# Editing a minibinder against an archaeal glycine cleavage H protein

The target was the probable glycine cleavage system H protein from a Candidatus Bathyarchaeota archaeon.

Target sequence: MKYKEYDFPDDLYYTDRHLWVKKESDGTITIGFNDLAQKLIGKVMFVRLPKKGAVLEAGKEFGTVESVKWVERLKAPVSGVVKDVNASLRTNPKLVNQEPYNAWFIKVEPTEKLEEELSKLIHGEKLVEWIKKEVEEKTKGK

Starting binder: SLERATKDDFEEVRDQFQVVLDNFKELIDRVKKGSGMTPEEVLKEFEDLVIVFELVLRDFEDLVERYIYFNLQ

The predicted pose of the binder on its target:
Amino acid sequence: MKYKEYDFPDDLYYTDRHLWVKKESDGTITIGFNDLAQKLIGKVMFVRLPKKGAVLEAGKEFGTVESVKWVERLKAPVSGVVKDVNASLRTNPKLVNQEPYNAWFIKVEPTEKLEEELSKLIHGEKLVEWIKKEVEEKTKGK
Amino acid sequence: SLERATKDDFEEVRDQFQVVLDNFKELIDRVKKGSGMTPEEVLKEFEDLVIVFELVLRDFEDLVERYIYFNLQ
């Protein structure tokens, strides 16, 4: 769905720091940076990500997105093992700005805690109200 | 923090330098194409890129120090 100029696909989970989270049909988890976050941070210069095989713990920092004005520390939305890393973002970080929902960061093989961890994220019927509140709060005074 | 520097670590820093270089080239191209930027706006963007360049240079220096530490033991 869209609210003002910001796009929030309604089939995704979101964190309060504006990562999107997709549950893939094979049971893996794909994670990226949403449209609001990429618009707020500005032109992305670097995306620093863990290596394949790294162990993630929900709530712990796993990487950064960097612009000339801000460094966003990325906290893992779910626990698991990094299955894949989007190598194109090392040389073409502007894809985060251009195609935030195609410029995925990592793919994760989750743990048995997946459903519990996803239940803490924003999705489904709560998404519309959360979007309105977040957009108004994060763009206030801009 | 004291981990052995790898080839991939050096490649990552090389790629970061390349991103910065590409951004300088894009700024030059925008100025050449008559972007409507004032000299002050051009200077501001240039200075921002210099700051980013300095950060990448610092990362390379740290990487070199790790390389020296583990190869001199």

All structures and all shifts in binding described here were computed predictions, and none was checked by measurement.

## The first helix and the target's Lys43 and Arg90

The first variant combined Asp8Tyr, Gln16Trp and Asn23Ser. In the starting binder, Asp8 formed salt bridges with the target's Lys51 and Arg90, Gln16 rested on Phe46, and Asn23 hydrogen-bonded to Lys43 while touching Met45. After these edits, the predicted affinity was lower. Trp16 reached the target's Phe46 and Arg48, but Tyr8 found no stable partner and Ser23 only grazed Lys43 and Met45. The lost polar contacts may have outweighed anything the larger ring offered.

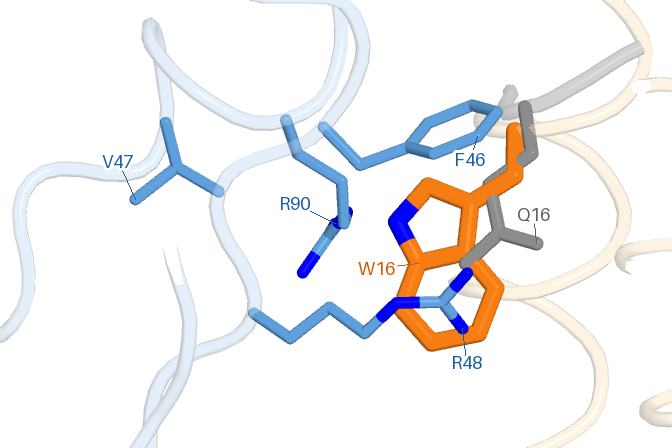
Gln16Trp beside the target's Phe46, Arg48 and Arg90, with the old side chain in gray, the new one in orange and target residues in blue. Dashes in these pictures mark polar contacts in a single prediction; the text follows the consensus of the predictions, so the two can differ.

Gln16Trp appeared again with Asp15Tyr and Asn23Met. The binder's Asp15 had paired with the target's Arg90 and leaned on Thr91. If I had to sum up the prediction in a word, it would be "worse". The binder shifted: Tyr15 hydrogen-bonded to Arg90, Trp16 touched Phe46 and Arg48, and Met23 lay against Phe46, Thr91 and Pro93. The binder's Asp22 picked up Arg90, but Asp8 lost its salt bridges. The new arrangement apparently did not repay those losses, though no single edit could be blamed.

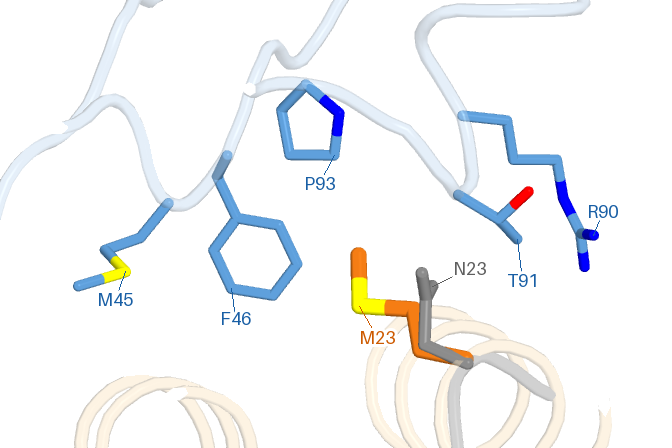
Asn23Met with the target's Met45, Phe46, Arg90, Thr91 and Pro93, the old binder overlaid on the new pose.

Asn23Asp, on its own, turned the amide beside the target's Lys43 and Met45 into an acid. Next to the parent sequence, this variant was predicted to bind worse. It could not be placed reliably on the target, so there were no contacts to explain the result. An acid near a lysine looks attractive, but pressing a charge against methionine may have cost more than it returned.

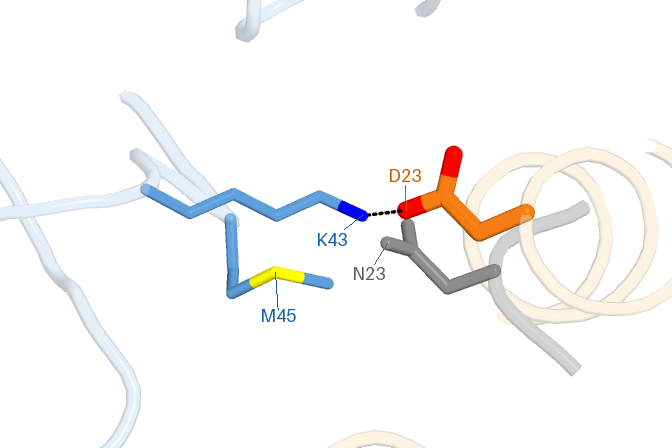
Asn23Asp near the target's Lys43 and Met45.

Asp15Arg reversed the charge of the binder residue that met the target's Arg90 and Thr91. After this edit, the predicted affinity was far lower, and the binding pose was uncertain. The likely cause was that a salt bridge had given way to repulsion between arginines.

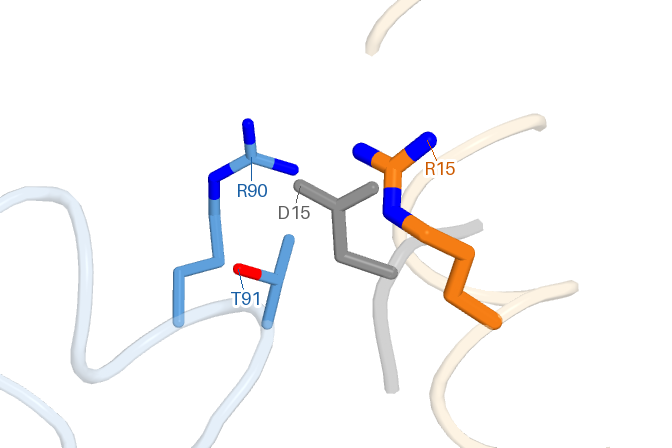
Asp15Arg near the target's Arg90 and Thr91.

Asp8Met, Glu11Pro and Val19Glu came together. Asp8 had paired with the target's Lys51 and Arg90, Glu11 had brushed Arg90, and Val19 had nestled among Phe46, Thr91 and Pro93. In short, the prediction was "much worse", with no dependable pose. Any of the edits could have contributed: one removed a paired charge, one put proline into a helix, and one pushed an acid into a largely nonpolar patch.

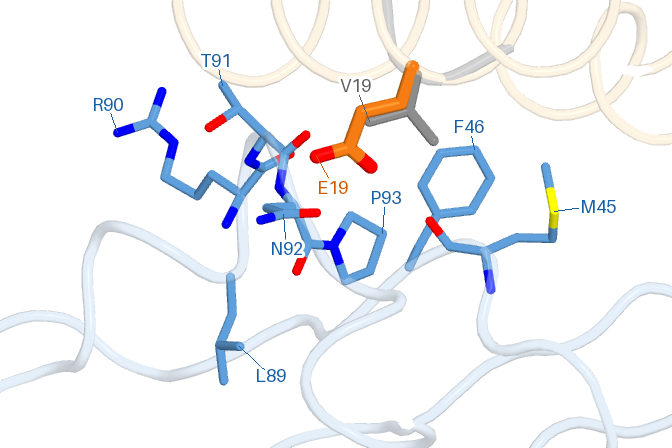
Val19Glu among the target's Met45, Phe46, Arg90, Thr91 and Pro93, the variant overlaid on the parent's pose.

Asp15Glu kept the negative charge facing the target's Arg90 and Thr91 but lengthened the side chain by one carbon. Compared with the parent sequence, it was expected to bind worse, and its placement was unclear. Charge alone seemed insufficient here, perhaps because aspartate's shorter reach set the acid at the right distance.

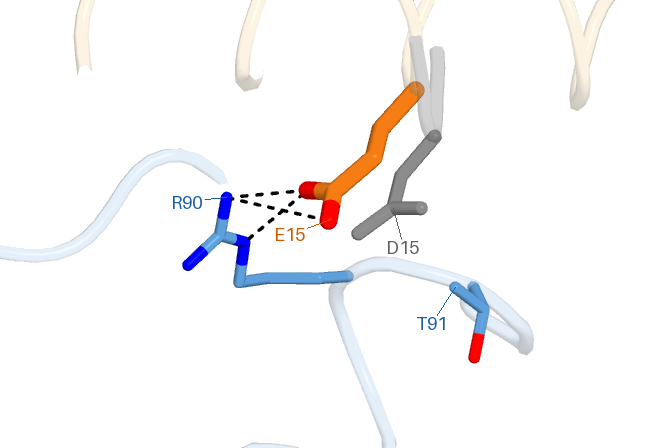
Asp15Glu near the target's Arg90 and Thr91.

Glu26Gln neutralized a binder residue that formed salt bridges with the target's Lys43 and Lys94. After the edit, the computed affinity was lower. Gln26 made only glancing contact with Lys43. Since the side chains are nearly the same shape, the missing charge was the probable cause.

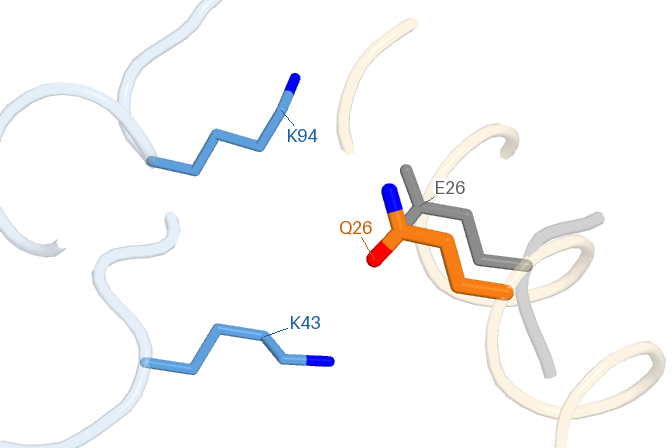
Glu26Gln near the target's Lys43 and Lys94.

## Around the target's Phe46 and Val68

Val52Leu enlarged a residue on the binder's second helix that sat against the target's Phe46 and Val68. My one-word summary of the prediction would be "worse". Leu52 kept Val68 and reached Met45 but left Phe46, which the binder's Val20 now touched. Leucine's forked end may have fitted this space less well.

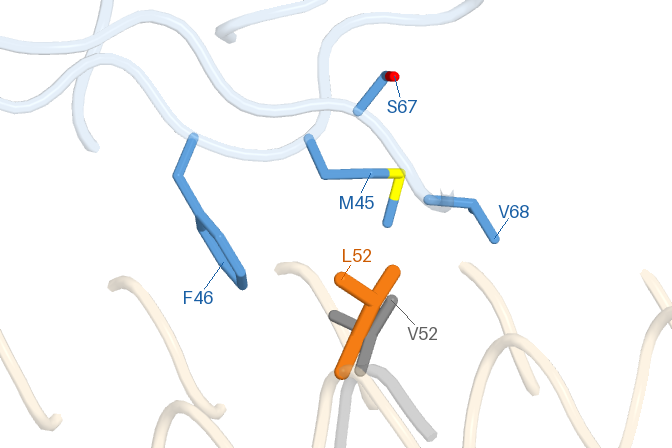
Val52Leu among the target's Met45, Phe46, Ser67 and Val68.

Val52Leu was then combined with Asp15Ser and Gln16Trp, changing two residues that touched the target's Phe46 and the acid that held Arg90. Against the parent sequence, this variant was predicted to bind far worse, and no trustworthy pose emerged. Serine could not supply a salt bridge, and leucine had already fared poorly alone, so the effect of tryptophan remained unknown.

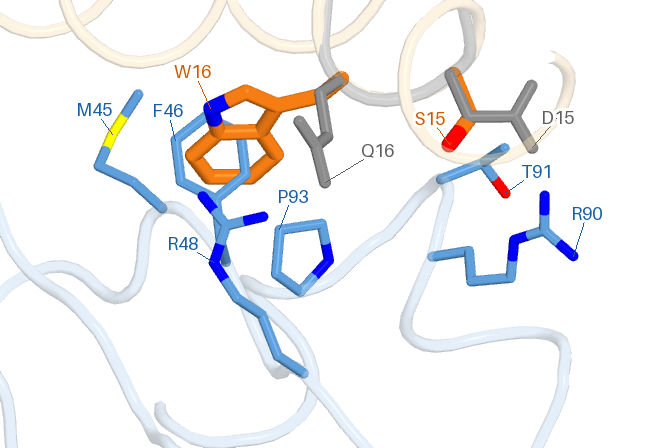
Gln16Trp and Asp15Ser near the target's Phe46, Arg48, Arg90 and Thr91, the variant overlaid on the parent's pose.

Leu55Arg changed a second-helix residue that had no consistent contact with the target. After this edit, the predicted affinity was higher. Arg55 formed a salt bridge with the target's Glu66, hydrogen-bonded to the backbone of Ser67 and Val68, and lay against Val68. Arginine's length and its charged, hydrogen-donating tip probably let it use polar groups that leucine could not. This variant became the parent sequence.

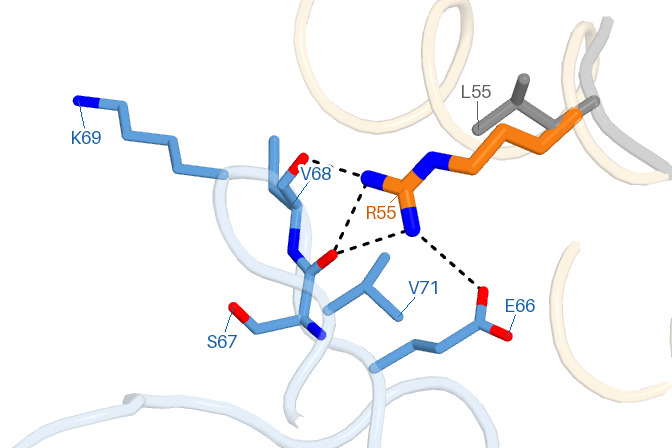
Leu55Arg beside the target's Glu66, Ser67 and Val68.

Val19Leu added a carbon to the binder residue lying on the target's Phe46, Thr91 and Pro93. In a word, the predicted effect was "neutral". Leu19 touched the same residues, suggesting that the patch tolerated a little more bulk without rewarding it. The parent sequence kept valine.

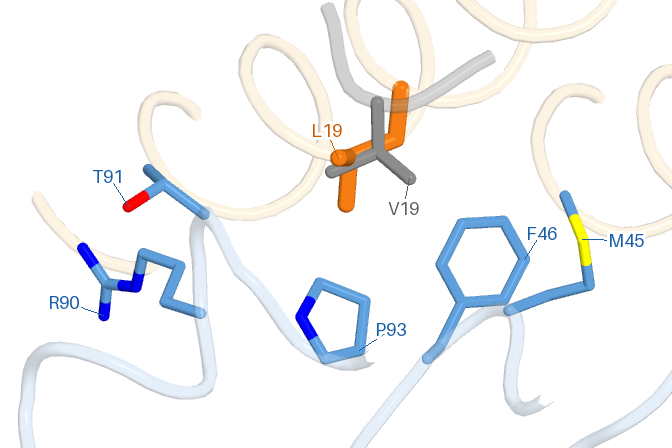
Val19Leu among the target's Met45, Phe46, Arg90, Thr91 and Pro93.

Gln16Phe put an aromatic ring in place of the amide resting on the target's Phe46. Next to the parent sequence, the variant was predicted to bind far better. Phe16 contacted Phe46, Arg48 and Arg90, although the binder's Val19 lost touch with Phe46. A flat ring can settle against both another ring and the faces of arginine side chains, which probably explained the gain. Tryptophan had only been tried alongside other edits, so those results did not rule out aromatics here. Phe16 joined Arg55 in the parent sequence.

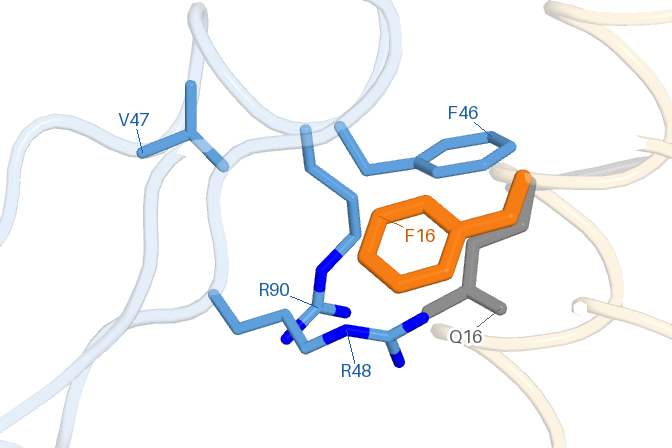
Gln16Phe beside the target's Phe46, Arg48 and Arg90.

Val56Ala trimmed another binder residue in contact with the target's Phe46. After the edit, the expected affinity was far lower. Ala56 no longer held a contact, the binder's Phe16 lost Arg48 and Arg90, and Val20 came off Phe46. A new contact between the binder's Glu12 and Phe46 did not compensate. Valine seemed to support the whole cluster around that ring.

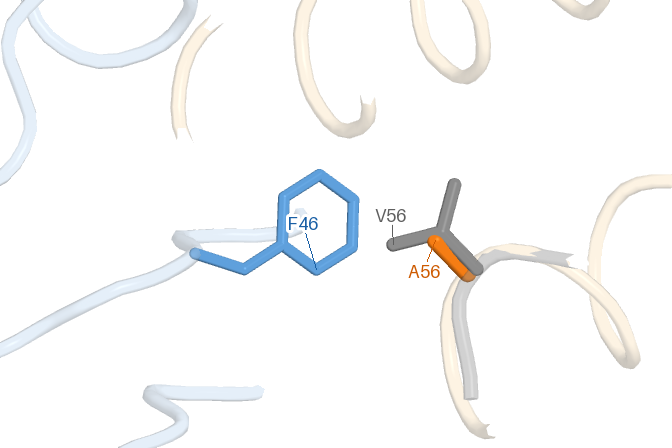
Val56Ala beside the target's Phe46.

## Across both helices

Leu49Tyr, Val52Met and Asp59Glu were tried together. In the parent sequence, Leu49 skimmed the target's Met45, Val52 touched Met45, Phe46 and Val68, and Asp59 paired with Arg48. Summed up in a word, the prediction was "better". Tyr49 lay on Met45 and hydrogen-bonded to Lys43, Met52 kept valine's partners while adding Glu66 and Ser67, and Glu59 preserved the salt bridge. The binder's Ile51 also met Val68. Flexible, unbranched methionine may have followed the surface where leucine could not, but no edit was isolated to earn the credit. All three were carried forward.

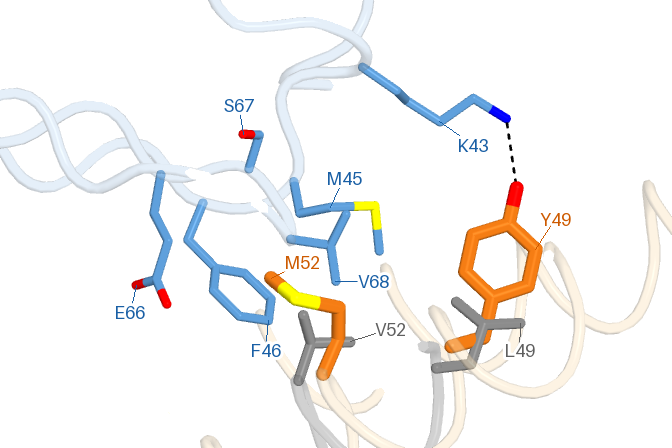
Val52Met and Leu49Tyr with the target's Lys43, Met45, Phe46, Glu66, Ser67 and Val68.

Another variant carried Phe16Gly, Glu45Gln and Arg55His. Phe16 had touched the target's Phe46, Arg48 and Arg90, Glu45 had paired with Lys43, and Arg55 had engaged Glu66, Ser67 and Val68. Relative to the parent sequence, it was predicted to bind far worse, and its position on the target was unresolved. Losing the ring, the acid and arginine's reach at once probably removed too much, and glycine may also have loosened the helix.

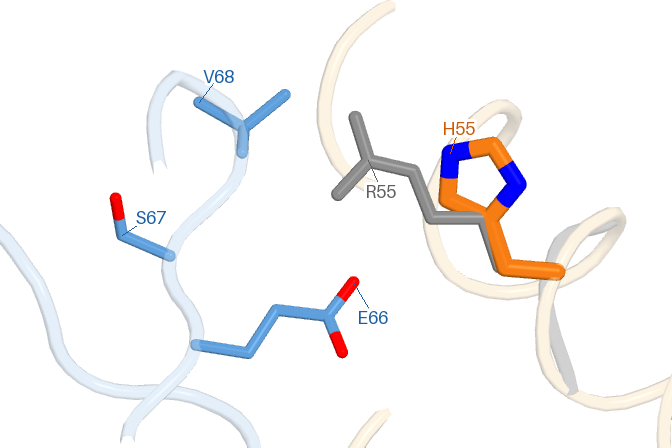
Arg55His near the target's Glu66, Ser67 and Val68, the variant overlaid on the parent's pose.

Phe16Asp, Val19Tyr and Glu59Tyr replaced the ring on the target's Phe46, Arg48 and Arg90, the valine now on Met45, Thr91 and Pro93, and the acid paired with Arg48. After these edits, the predicted affinity was far lower. Asp16 still touched Phe46 and formed salt bridges with both arginines, Tyr19 lost Thr91, and Tyr59 lay on Arg48 and hydrogen-bonded to Glu66. Elsewhere, the binder's Glu12 gained Arg48, while Asp8 lost Arg90, Asp15 lost Thr91 and Asn23 lost Met45. New salt bridges apparently could not replace close packing, though the blame could not be divided.

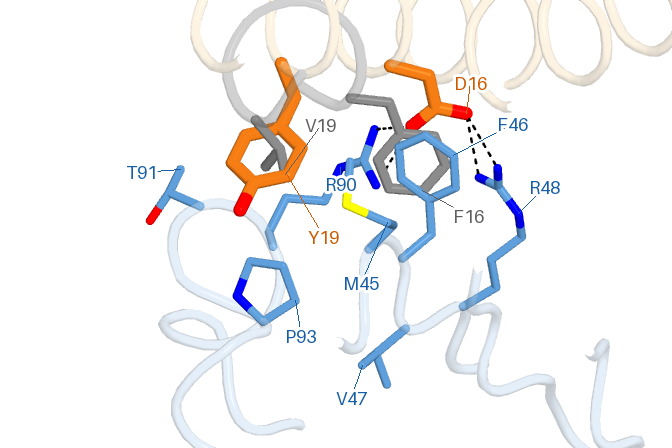
Val19Tyr and Phe16Asp among the target's Met45, Phe46, Arg48, Arg90, Thr91 and Pro93.

Lys32Leu altered a first-helix residue with no lasting contact with the target. If I had to give the prediction one word, it would be "worse". Leu32 made no stable contact either, so the interface did not explain the result.

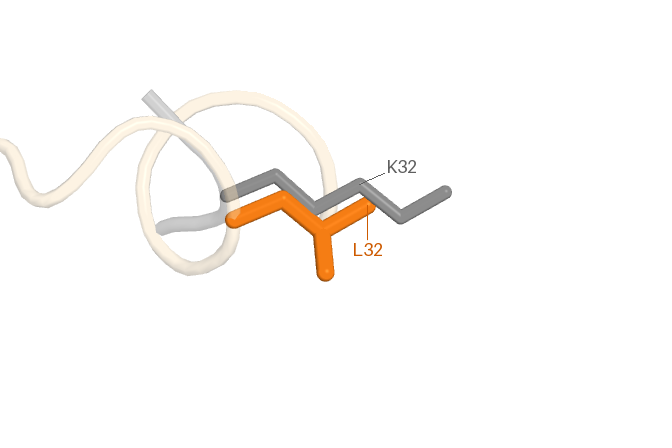
Lys32Leu on the binder, with no target residue close enough to be drawn.

Arg55Asn shortened and neutralized the side chain that engaged the target's Glu66, Ser67 and Val68. Next to the parent sequence, this variant was predicted to bind worse. Asn55 scarcely reached Glu66, the binder's Ile51 lost Val68, and Met52 lost Ser67. Polarity alone seemed inadequate without arginine's length and charge.

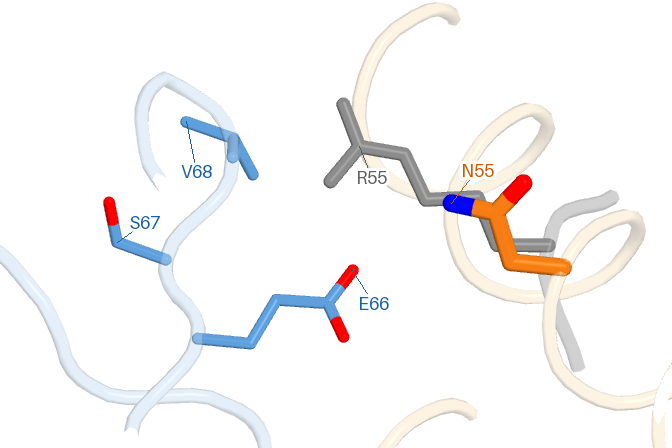
Arg55Asn near the target's Glu66, Ser67 and Val68.

## The whole interface

The best design carried Gln16Phe, Leu49Tyr, Val52Met, Leu55Arg and Asp59Glu. It was predicted to bind far better than the starting binder, with a confidently modelled interface.

Final binder: SLERATKDDFEEVRDFFQVVLDNFKELIDRVKKGSGMTPEEVLKEFEDYVIMFERVLREFEDLVERYIYFNLQ

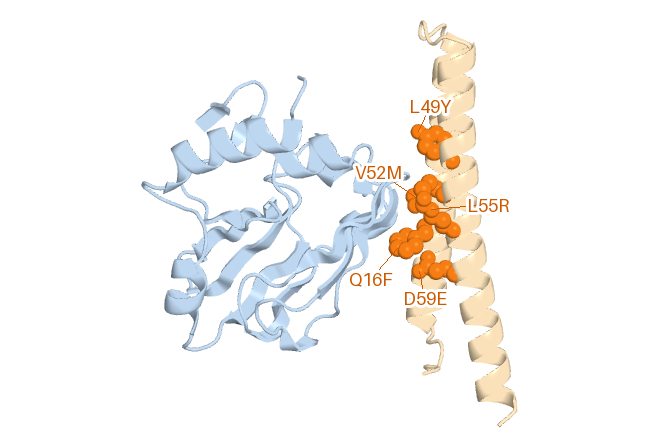
The final complex, with the target in pale blue, the binder in pale orange and side chains that differ from the start as orange spheres.

The predictions favored a nonpolar center around the target's Phe46: phenylalanine at binder position 16, also touching Arg48 and Arg90, supported by valine at 56. Position 19 accepted valine or leucine against Thr91 and Pro93. Methionine at 52 and tyrosine at 49 covered the target's Met45, with support only as a group that included Glu59.

Around that center, the predictions favored specific polar partners. These were arginine at binder position 55 for the target's Glu66 and nearby backbone, aspartate at 15 for Arg90, and asparagine at 23 for Lys43. Acids at 8, 45 and 59 paired with the target's Lys51, Lys43 and Arg48 respectively, though none was edited alone. Glutamate was preferred to glutamine at 26, even though its salt bridges were absent from the final model.

They disfavored shrinking Val56 or Arg55, leucine at 52, an acid at 23, and lengthening or, above all, reversing the charge of Asp15. Combinations that removed Phe16 fared very poorly, even when they added salt bridges.